# A nanobody against a bacterial YlxR family protein

The starting design was a 125-residue nanobody that lay across a helix-and-loop surface of its target, a bacterial YlxR family protein. All structures and binding effects described here are computed estimates that only experiments could confirm.

Target sequence: MERTCLVTKTKAHPSALLRFTVQNGQLVFDETFKASGRGGYVLKDKVALEKLPKLAGKIAYFLKKKKVEVSLDELEKVKAQALIN

Starting nanobody: EVQLVESGGGLVQPGGSLRLSCAASGFTFSLKGIAWFRQAPGKEREGVSGIGLDPDDTYYADSVKGRFTISSDNAKNTVYLQMNSLRPEDTAVYYCARAKTVNYRGLDPKRYSYWGKGTLVTVSS

A model of the two together, with the target as the first chain:
Amino acid sequence: MERTCLVTKTKAHPSALLRFTVQNGQLVFDETFKASGRGGYVLKDKVALEKLPKLAGKIAYFLKKKKVEVSLDELEKVKAQALIN
Amino acid sequence: EVQLVESGGGLVQPGGSLRLSCAASGFTFSLKGIAWFRQAPGKEREGVSGIGLDPDDTYYADSVKGRFTISSDNAKNTVYLQMNSLRPEDTAVYYCARAKTVNYRGLDPKRYSYWGKGTLVTVSS
Repeated sequence: MERTCLVTKTKAHPSALLRFTVQNGQLVFDETFKASGRGGYVLKDKVALEKLPKLAGKIAYFLKKKKVEVSLDELEKVKAQALIN
Repeated sequence: EVQLVESGGGLVQPGGSLRLSCAASGFTFSLKGIAWFRQAPGKEREGVSGIGLDPDDTYYADSVKGRFTISSDNAKNTVYLQMNSLRPEDTAVYYCARAKTVNYRGLDPKRYSYWGKGTLVTVSS
């Protein structure tokens, strides 16, 4: 079943997406799609991933969280993995 | 590897100006999250100014507002600190650092990582 990328609004198969959740106010990527709780999706794409932090307020609203922060180190790691795949 | 290298420090008379540079590598520079800190002898490291995601997303400590201007040049992967109307109390080693999270807009040193080695600014007659 397709899921919608929160950044691009593009529908894609889950294999083309990264799932994320918010834990303790911080966005955490869920590579196995097994983390509990409400989550969102973003394309495995450098441009989409780079835009994700600018949507922190929208992500907080969508996931019913008080606020959302994005780790710079985690984002760079996930971007590197996306380029390989 | 994330690296930040400061330059532009030196000796300047009170009322003078200096421009510091922070050359960045090893990360997506357009996300920035870079701030300037300073540490005078015998004092704790204190925040000076920071720049976030957009060029106009800038913030300053009260002690430097109106005198210091932070800016960036994406083509050179560099953040600048233009320091005008310098005073003896601005004498310190100036450091740049990158925030641990992209959308942090504060000057708490604990929220920063990847510190440069610093550049000395001396404001003296």

Numbering runs sequentially along each chain, without an antibody scheme. In CDR3, binder K100 and V102 formed backbone-to-backbone hydrogen bonds with target L72 and V70, respectively, and binder N103 bonded to the backbone of target V68. Target E69 engaged binder T101 and R111, while target D73 met binder Y114. From CDR1, F27, T28 and L31 reached the target helix bearing L72 and E76, and CDR2 set L53 against target K54.

Each variant was made from, and compared with, the best design so far, called the template.

## 1. V102W/R111K

V102W/R111K underperformed the starting template by a wide margin in silico. Binder V102 had nestled against target P53 and L72, and binder R111 had formed a salt bridge with target E69. The variant could not be placed reliably. Tryptophan may have been too bulky for the valine's site, though lysine's shorter reach could also have mattered.

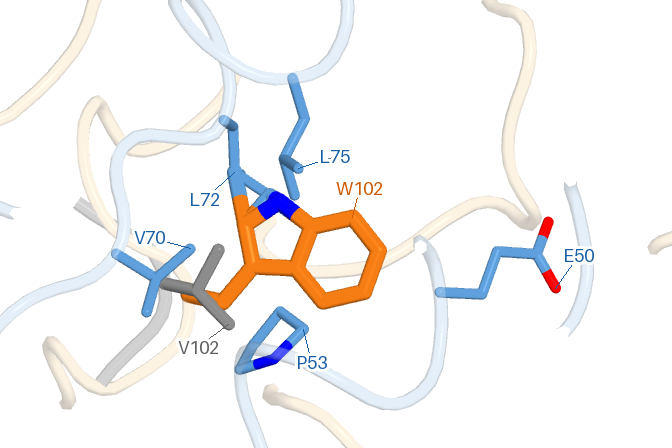
V102W is shown near target P53, V70 and L72, with the old side chain gray, the new one orange and target residues blue. In every panel, a dashed line is a polar contact in that particular model; the description keeps to bonds found in a majority of the models.

## 2. F27W/Y114R

The F27W/Y114R variant underperformed in silico, and its position on the target was uncertain. Binder F27 had leaned on target E76, while binder Y114 had touched and hydrogen-bonded to target D73. Arginine can complement an acid, but no such pairing could be established here.

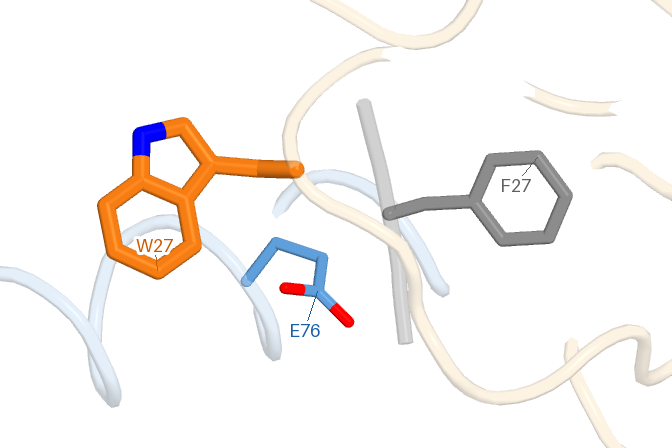
F27W appears beside target E76, with the variant overlaid on the template's pose.

## 3. L31F/K100M/Y114W

With L31F/K100M/Y114W, the design underperformed severely in silico and had no dependable binding mode. Binder L31 and K100 had both met target L72, and binder Y114 had met target D73. Methionine can make the same backbone bond as lysine, so lost positive charge or added bulk elsewhere offered likelier explanations.

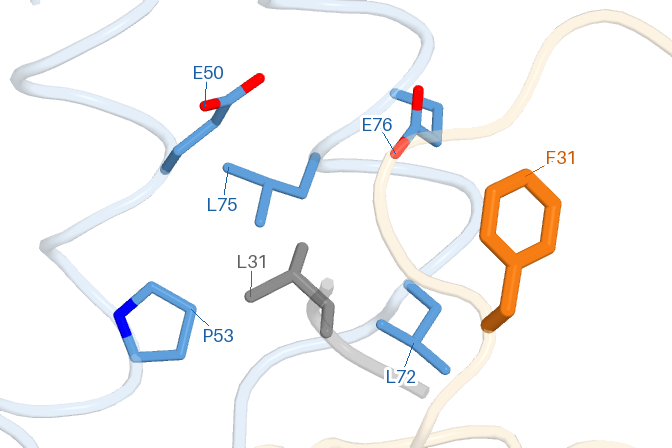
L31F is drawn among target E50, L72 and L75, with the variant superimposed on the template's pose.

## 4. L31F/T101F

L31F/T101F outperformed the starting design in silico and became the template. Where binder L31 had touched target L72, F31 also reached target E50, L75 and E76. Binder F101 gave up threonine's hydrogen bond to target E69 but lay across target Q26, E69, V70 and S71. Binder L53 gained contact with target P53 as well.

Broad rings can cover both leucines and the carbon portions of polar residues, which plausibly outweighed the lost bond. Neither edit could be credited alone.

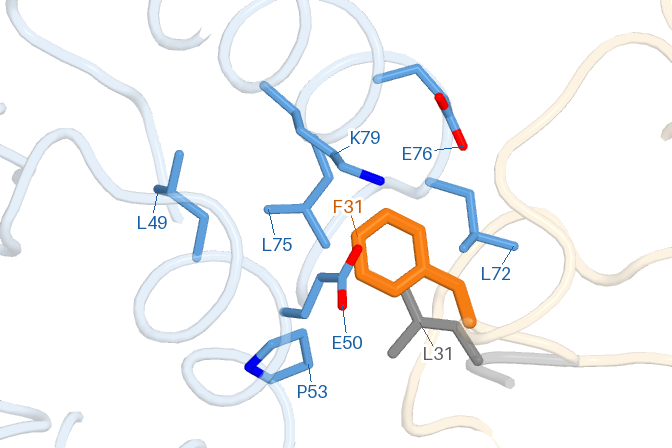
L31F is shown amid target E50, L72, L75 and E76.

## 5. L53E/R111V

In silico, L53E/R111V greatly underperformed the new template. Binder L53 had rested on target P53 and K54, and binder R111 had paired with target E69. No trustworthy complex emerged. Valine cannot form that salt bridge, and glutamate may have suited the nonpolar proline ring poorly despite the neighboring lysine.

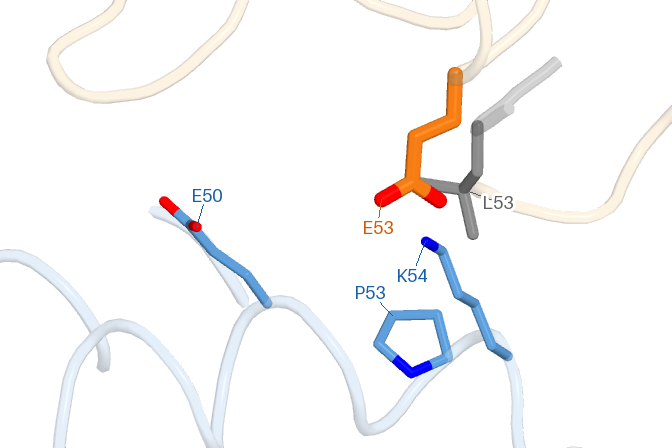
L53E appears with target E50, P53 and K54.

## 6. L53Q/F101P

The L53Q/F101P pair underperformed heavily in silico, leaving the new contacts unresolved. It made the binder side chain facing target P53 polar and removed the ring covering target E69 through S71. Proline's restricted geometry may also have distorted CDR3 between the backbone bonds made by K100 and V102.

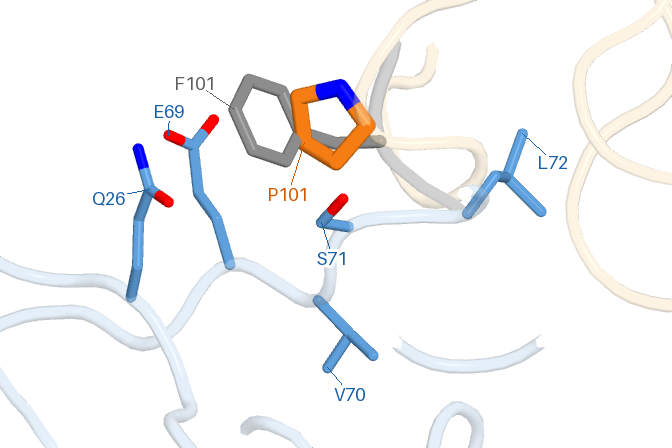
F101P is shown near target Q26, E69, V70 and S71, with the variant fitted onto the template's pose.

## 7. S30G/D54N/R111H

S30G/D54N/R111H underperformed by a large margin in silico and lacked a credible placement. Binder S30 had only grazed target E50, but binder D54 and R111 had formed salt bridges with target K54 and E69, respectively. Asparagine is neutral and histidine mostly so, making the loss of charge pairing a possible cause.

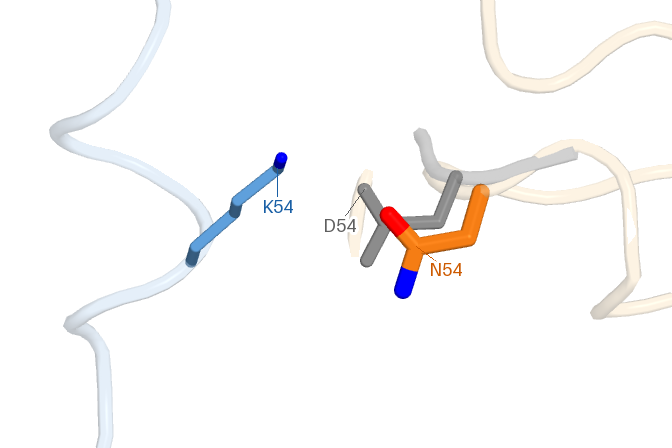
D54N is drawn beside target K54.

## 8. S30K/R98I/K100V

Combining S30K/R98I/K100V gave a variant that underperformed sharply in silico, with no clear binding geometry. Binder S30 had sat at the edge of target E50, while binder R98 and the K100 backbone had engaged target L72. Removing positive charges near an acidic helix may have hurt, as may the branched replacements, which restrict loop shape.

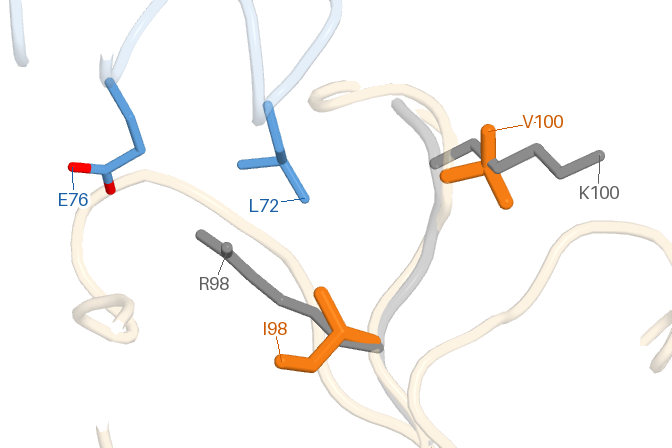
K100V and R98I appear near target L72 and E76, with the variant overlaid on the template's pose.

## 9. F29Y/D54W/Y114W

The F29Y/D54W/Y114W variant outperformed the template in silico, and all three edits were carried forward. Binder F29 had made no lasting contact, whereas Y29 lay against target E50 and L75 and hydrogen-bonded to the L75 backbone. Binder W54 traded a salt bridge for packing against target K54. Binder W114 lost the bond to target D73 and found no steady partner.

The binder's S30 backbone gained a bond to target E50. Meanwhile, binder T28 lost its backbone bond to target E76 and its bond to target K79, and binder F31 left target E76. Tyrosine's added hydroxyl offered an attractive explanation for the net gain, but it was not tested alone.

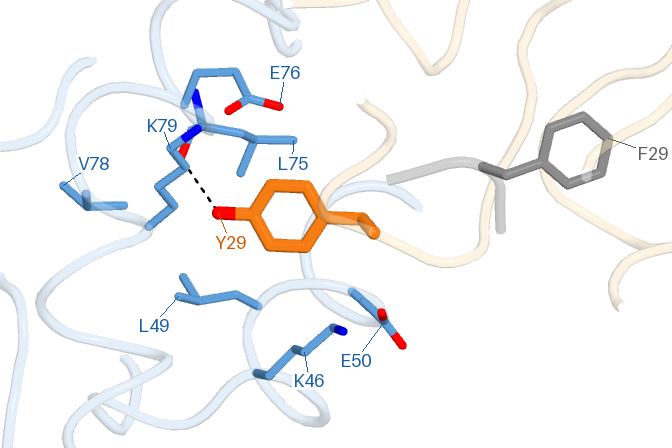
F29Y is shown among target E50, L75 and E76, with the earlier binder superimposed on the new pose.

## 10. F31N/F101L/R111S

F31N/F101L/R111S underperformed drastically in silico and could not be positioned with confidence. Binder F31 had covered target E50 and L75, and binder F101 and R111 had converged on target E69. The smaller replacements offered neither aromatic surface nor positive charge, so several losses probably added up.

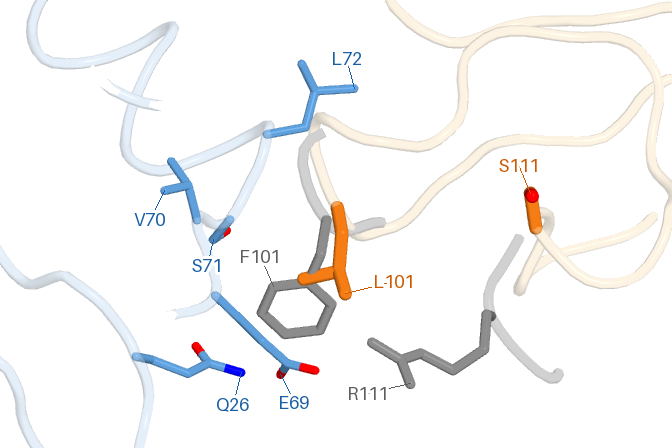
F101L and R111S are drawn with target Q26, E69, V70 and S71.

## 11. Y29F/S30G/N103L

In silico, Y29F/S30G/N103L far underperformed the template, and its interface remained undefined. Binder Y29 had hydrogen-bonded to target L75, binder S30 to target E50, and binder N103 to the backbone of target V68 and V70. Each edit deleted a polar side-chain group, suggesting that at least some of this bonding mattered.

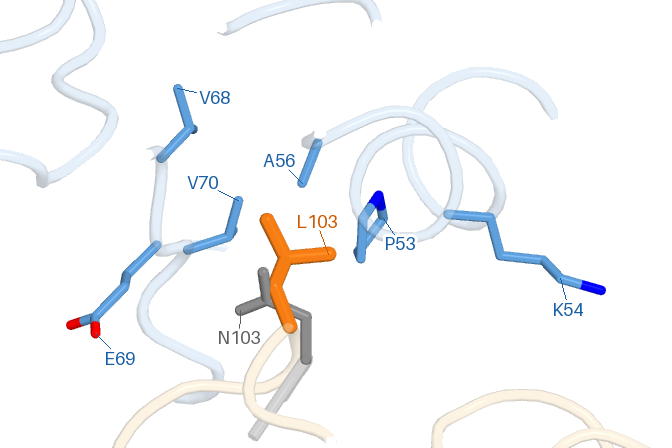
N103L appears near target V68, E69 and V70.

## 12. F101L/R111H

With F101L/R111H, the design underperformed strongly in silico and gave no reliable complex. Binder F101 had spanned target Q26 and E69 through S71, with binder R111 supplying the countercharge to that glutamate. Both edits addressed the same patch, which implied that it favored the ring, the arginine or both.

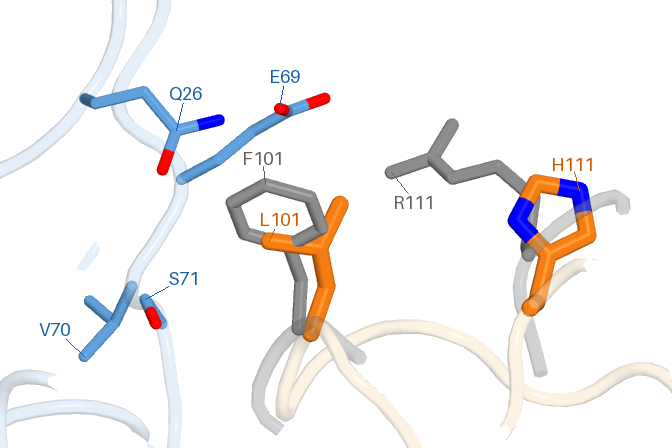
F101L and R111H are shown by target Q26, E69, V70 and S71.

## 13. T28S/Y29K/L53M

T28S/Y29K/L53M underperformed in silico, and the nanobody moved on the target. Binder T28 had contacted target E76 and K79, binder Y29 target E50 and L75, and binder L53 target P53 and K54. None of their replacements held a persistent contact.

Binder S30 also lost its backbone bond to target E50, binder F31 left target L75, and binder N103 released target V70. A new salt bridge from binder R98 to target D73 apparently could not compensate.

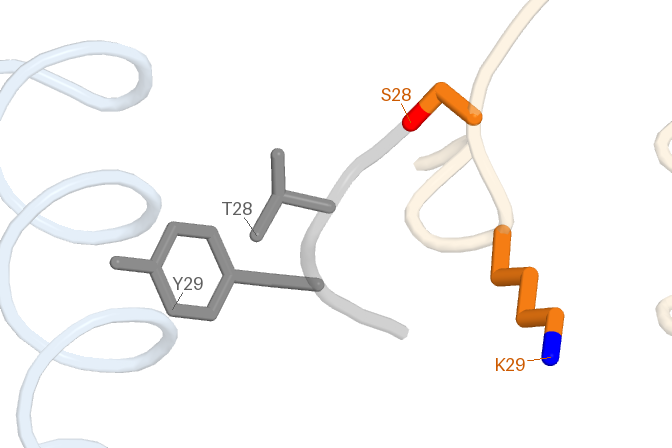
Y29K and T28S are shown with the earlier binder overlaid on the new pose and no target residue near enough to draw.

## 14. T28I/N103G

The T28I/N103G pair underperformed severely in silico, without a convincing placement. Binder T28 had hydrogen-bonded to target E76, and binder N103 to the backbone of target V68 and V70. Neither replacement has a polar side chain, so CDR1 and CDR3 may each have lost an attachment.

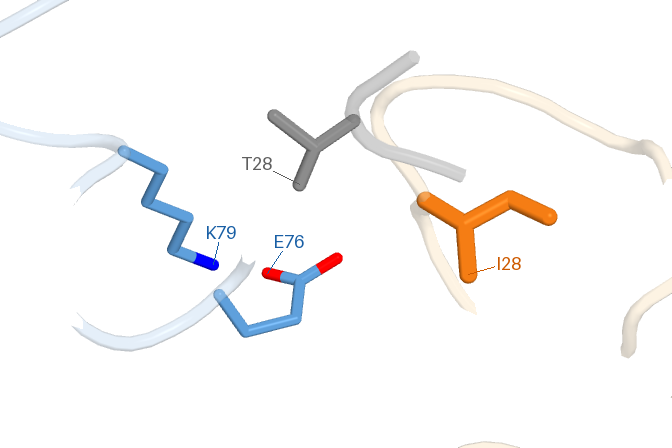
T28I appears beside target E76 and K79, with the variant fitted onto the template's pose.

## 15. L53Y/R98K/F101D

L53Y/R98K/F101D underperformed by a wide margin in silico, and its contacts could not be assigned. Binder L53 had touched target P53 and K54, binder R98 target L72, and binder F101 the patch around target E69. Aspartate beside that glutamate could have caused repulsion, although the other edits may have contributed.

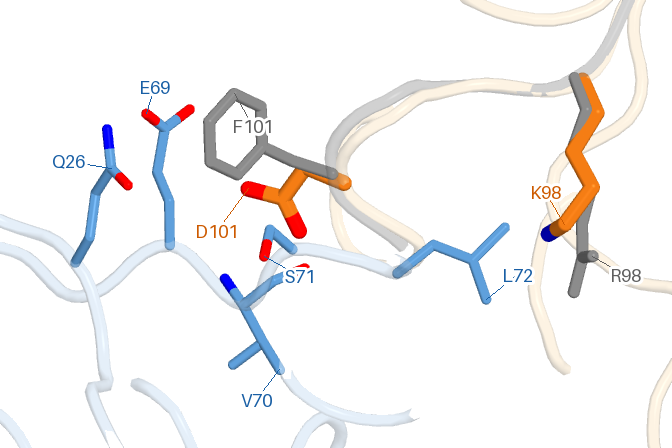
F101D and R98K are drawn near target Q26, E69 and L72, with the variant superimposed on the template's pose.

## 16. G26S/T28V/R98G

The variant carrying G26S/T28V/R98G greatly underperformed in silico and had no well-defined orientation. Binder G26 had lacked a regular partner, while binder T28 had bonded to target E76 and binder R98 had rested against target L72. Valine mimics threonine's shape without its hydroxyl, and glycine removes the side chain altogether, so either loss could have mattered.

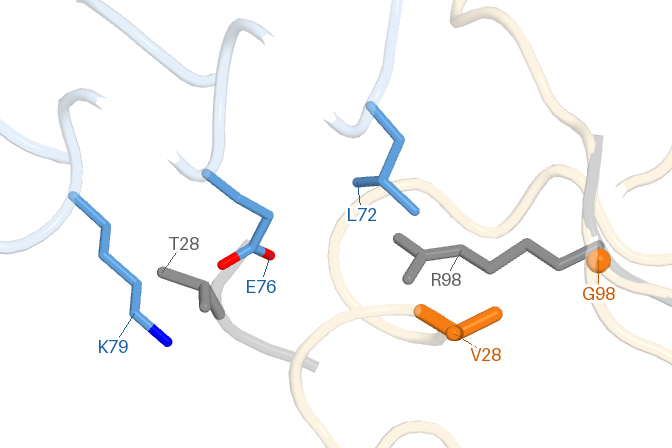
T28V and R98G appear with target L72, E76 and K79, with the variant overlaid on the template's pose.

## 17. G33N/I34M/S113G

G33N/I34M/S113G outperformed the template in silico and replaced it. None of these binder positions touched the target consistently, before or after. Elsewhere, binder T28 regained its backbone bond to target E76, and binder Y29 extended onto target K46 and L49. An indirect adjustment of CDR1 was conceivable, but the contacts did not reveal how the edits acted.

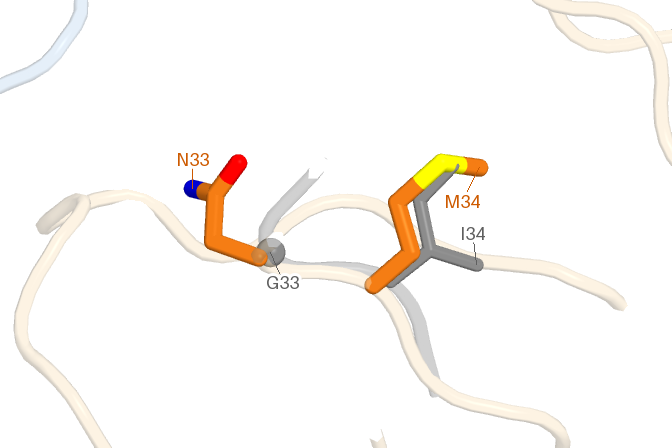
G33N and I34M are shown with no target residue close enough to include.

## 18. F27L/Y29P/F101P

In silico, F27L/Y29P/F101P underperformed heavily and yielded no dependable arrangement. Binder F27 had touched target L72, binder Y29 had bridged the target's K46–E50 and L75–E76 regions, and binder F101 had covered the target's E69 patch. Removing these aromatic rings probably cost packing, and the prolines may have reshaped both loops.

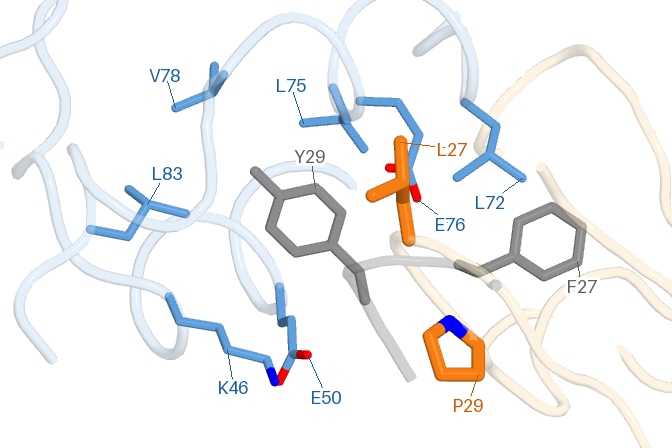
Y29P and F27L are drawn near target K46, E50, L72 and L75, with the variant fitted onto the template's pose.

## The final design and what the target favored

Variant 17 was the best overall, carrying F29Y/L31F/G33N/I34M/D54W/T101F/S113G/Y114W. It far outperformed the starting design in silico, although its interface was predicted with only moderate confidence.

Final nanobody: EVQLVESGGGLVQPGGSLRLSCAASGFTYSFKNMAWFRQAPGKEREGVSGIGLWPDDTYYADSVKGRFTISSDNAKNTVYLQMNSLRPEDTAVYYCARAKFVNYRGLDPKRYGWWGKGTLVTVSS

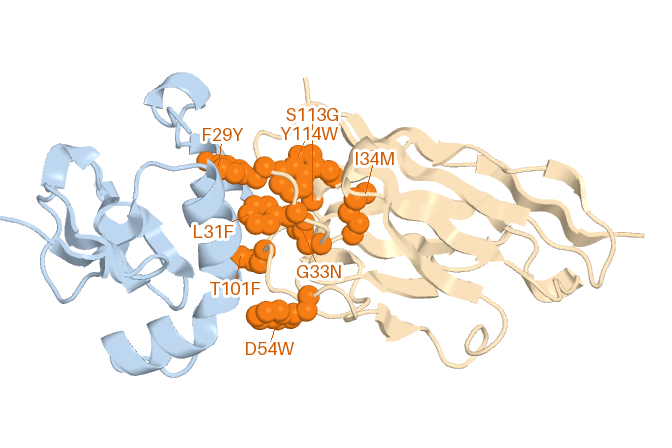
The final complex is shown with the target pale blue, the binder pale orange and side chains that differ from the start as orange spheres.

The predictions favored a CDR3 that followed the target backbone from V68 to L72, bonding through the main chain of binder K100 and V102 and through a polar N103. Alongside, they favored compact valine at binder position 102, phenylalanine at 101 and arginine at 111 opposite target E69. Binder R98 and W114 added packing against target L72 in the final model.

In CDR1, the preferred arrangement placed aromatic F27, Y29 and F31 against the target's helices, with Y29 also bonding to the backbone of target L75. Small polar residues at binder positions 28 and 30 met target E76 and E50. In CDR2, hydrophobic L53 and W54 covered the target's P53–K54 segment.

The predictions disfavored combinations that put proline into the contact loops, stripped hydrogen-bonding groups from binder positions 28, 29 or 103, removed the ring at 101, or replaced R98, K100, V102 or R111. Because edits always came in groups, these preferences were inferences. Together they pointed toward adding aromatic coverage while preserving the backbone pairing and the salt bridge to target E69.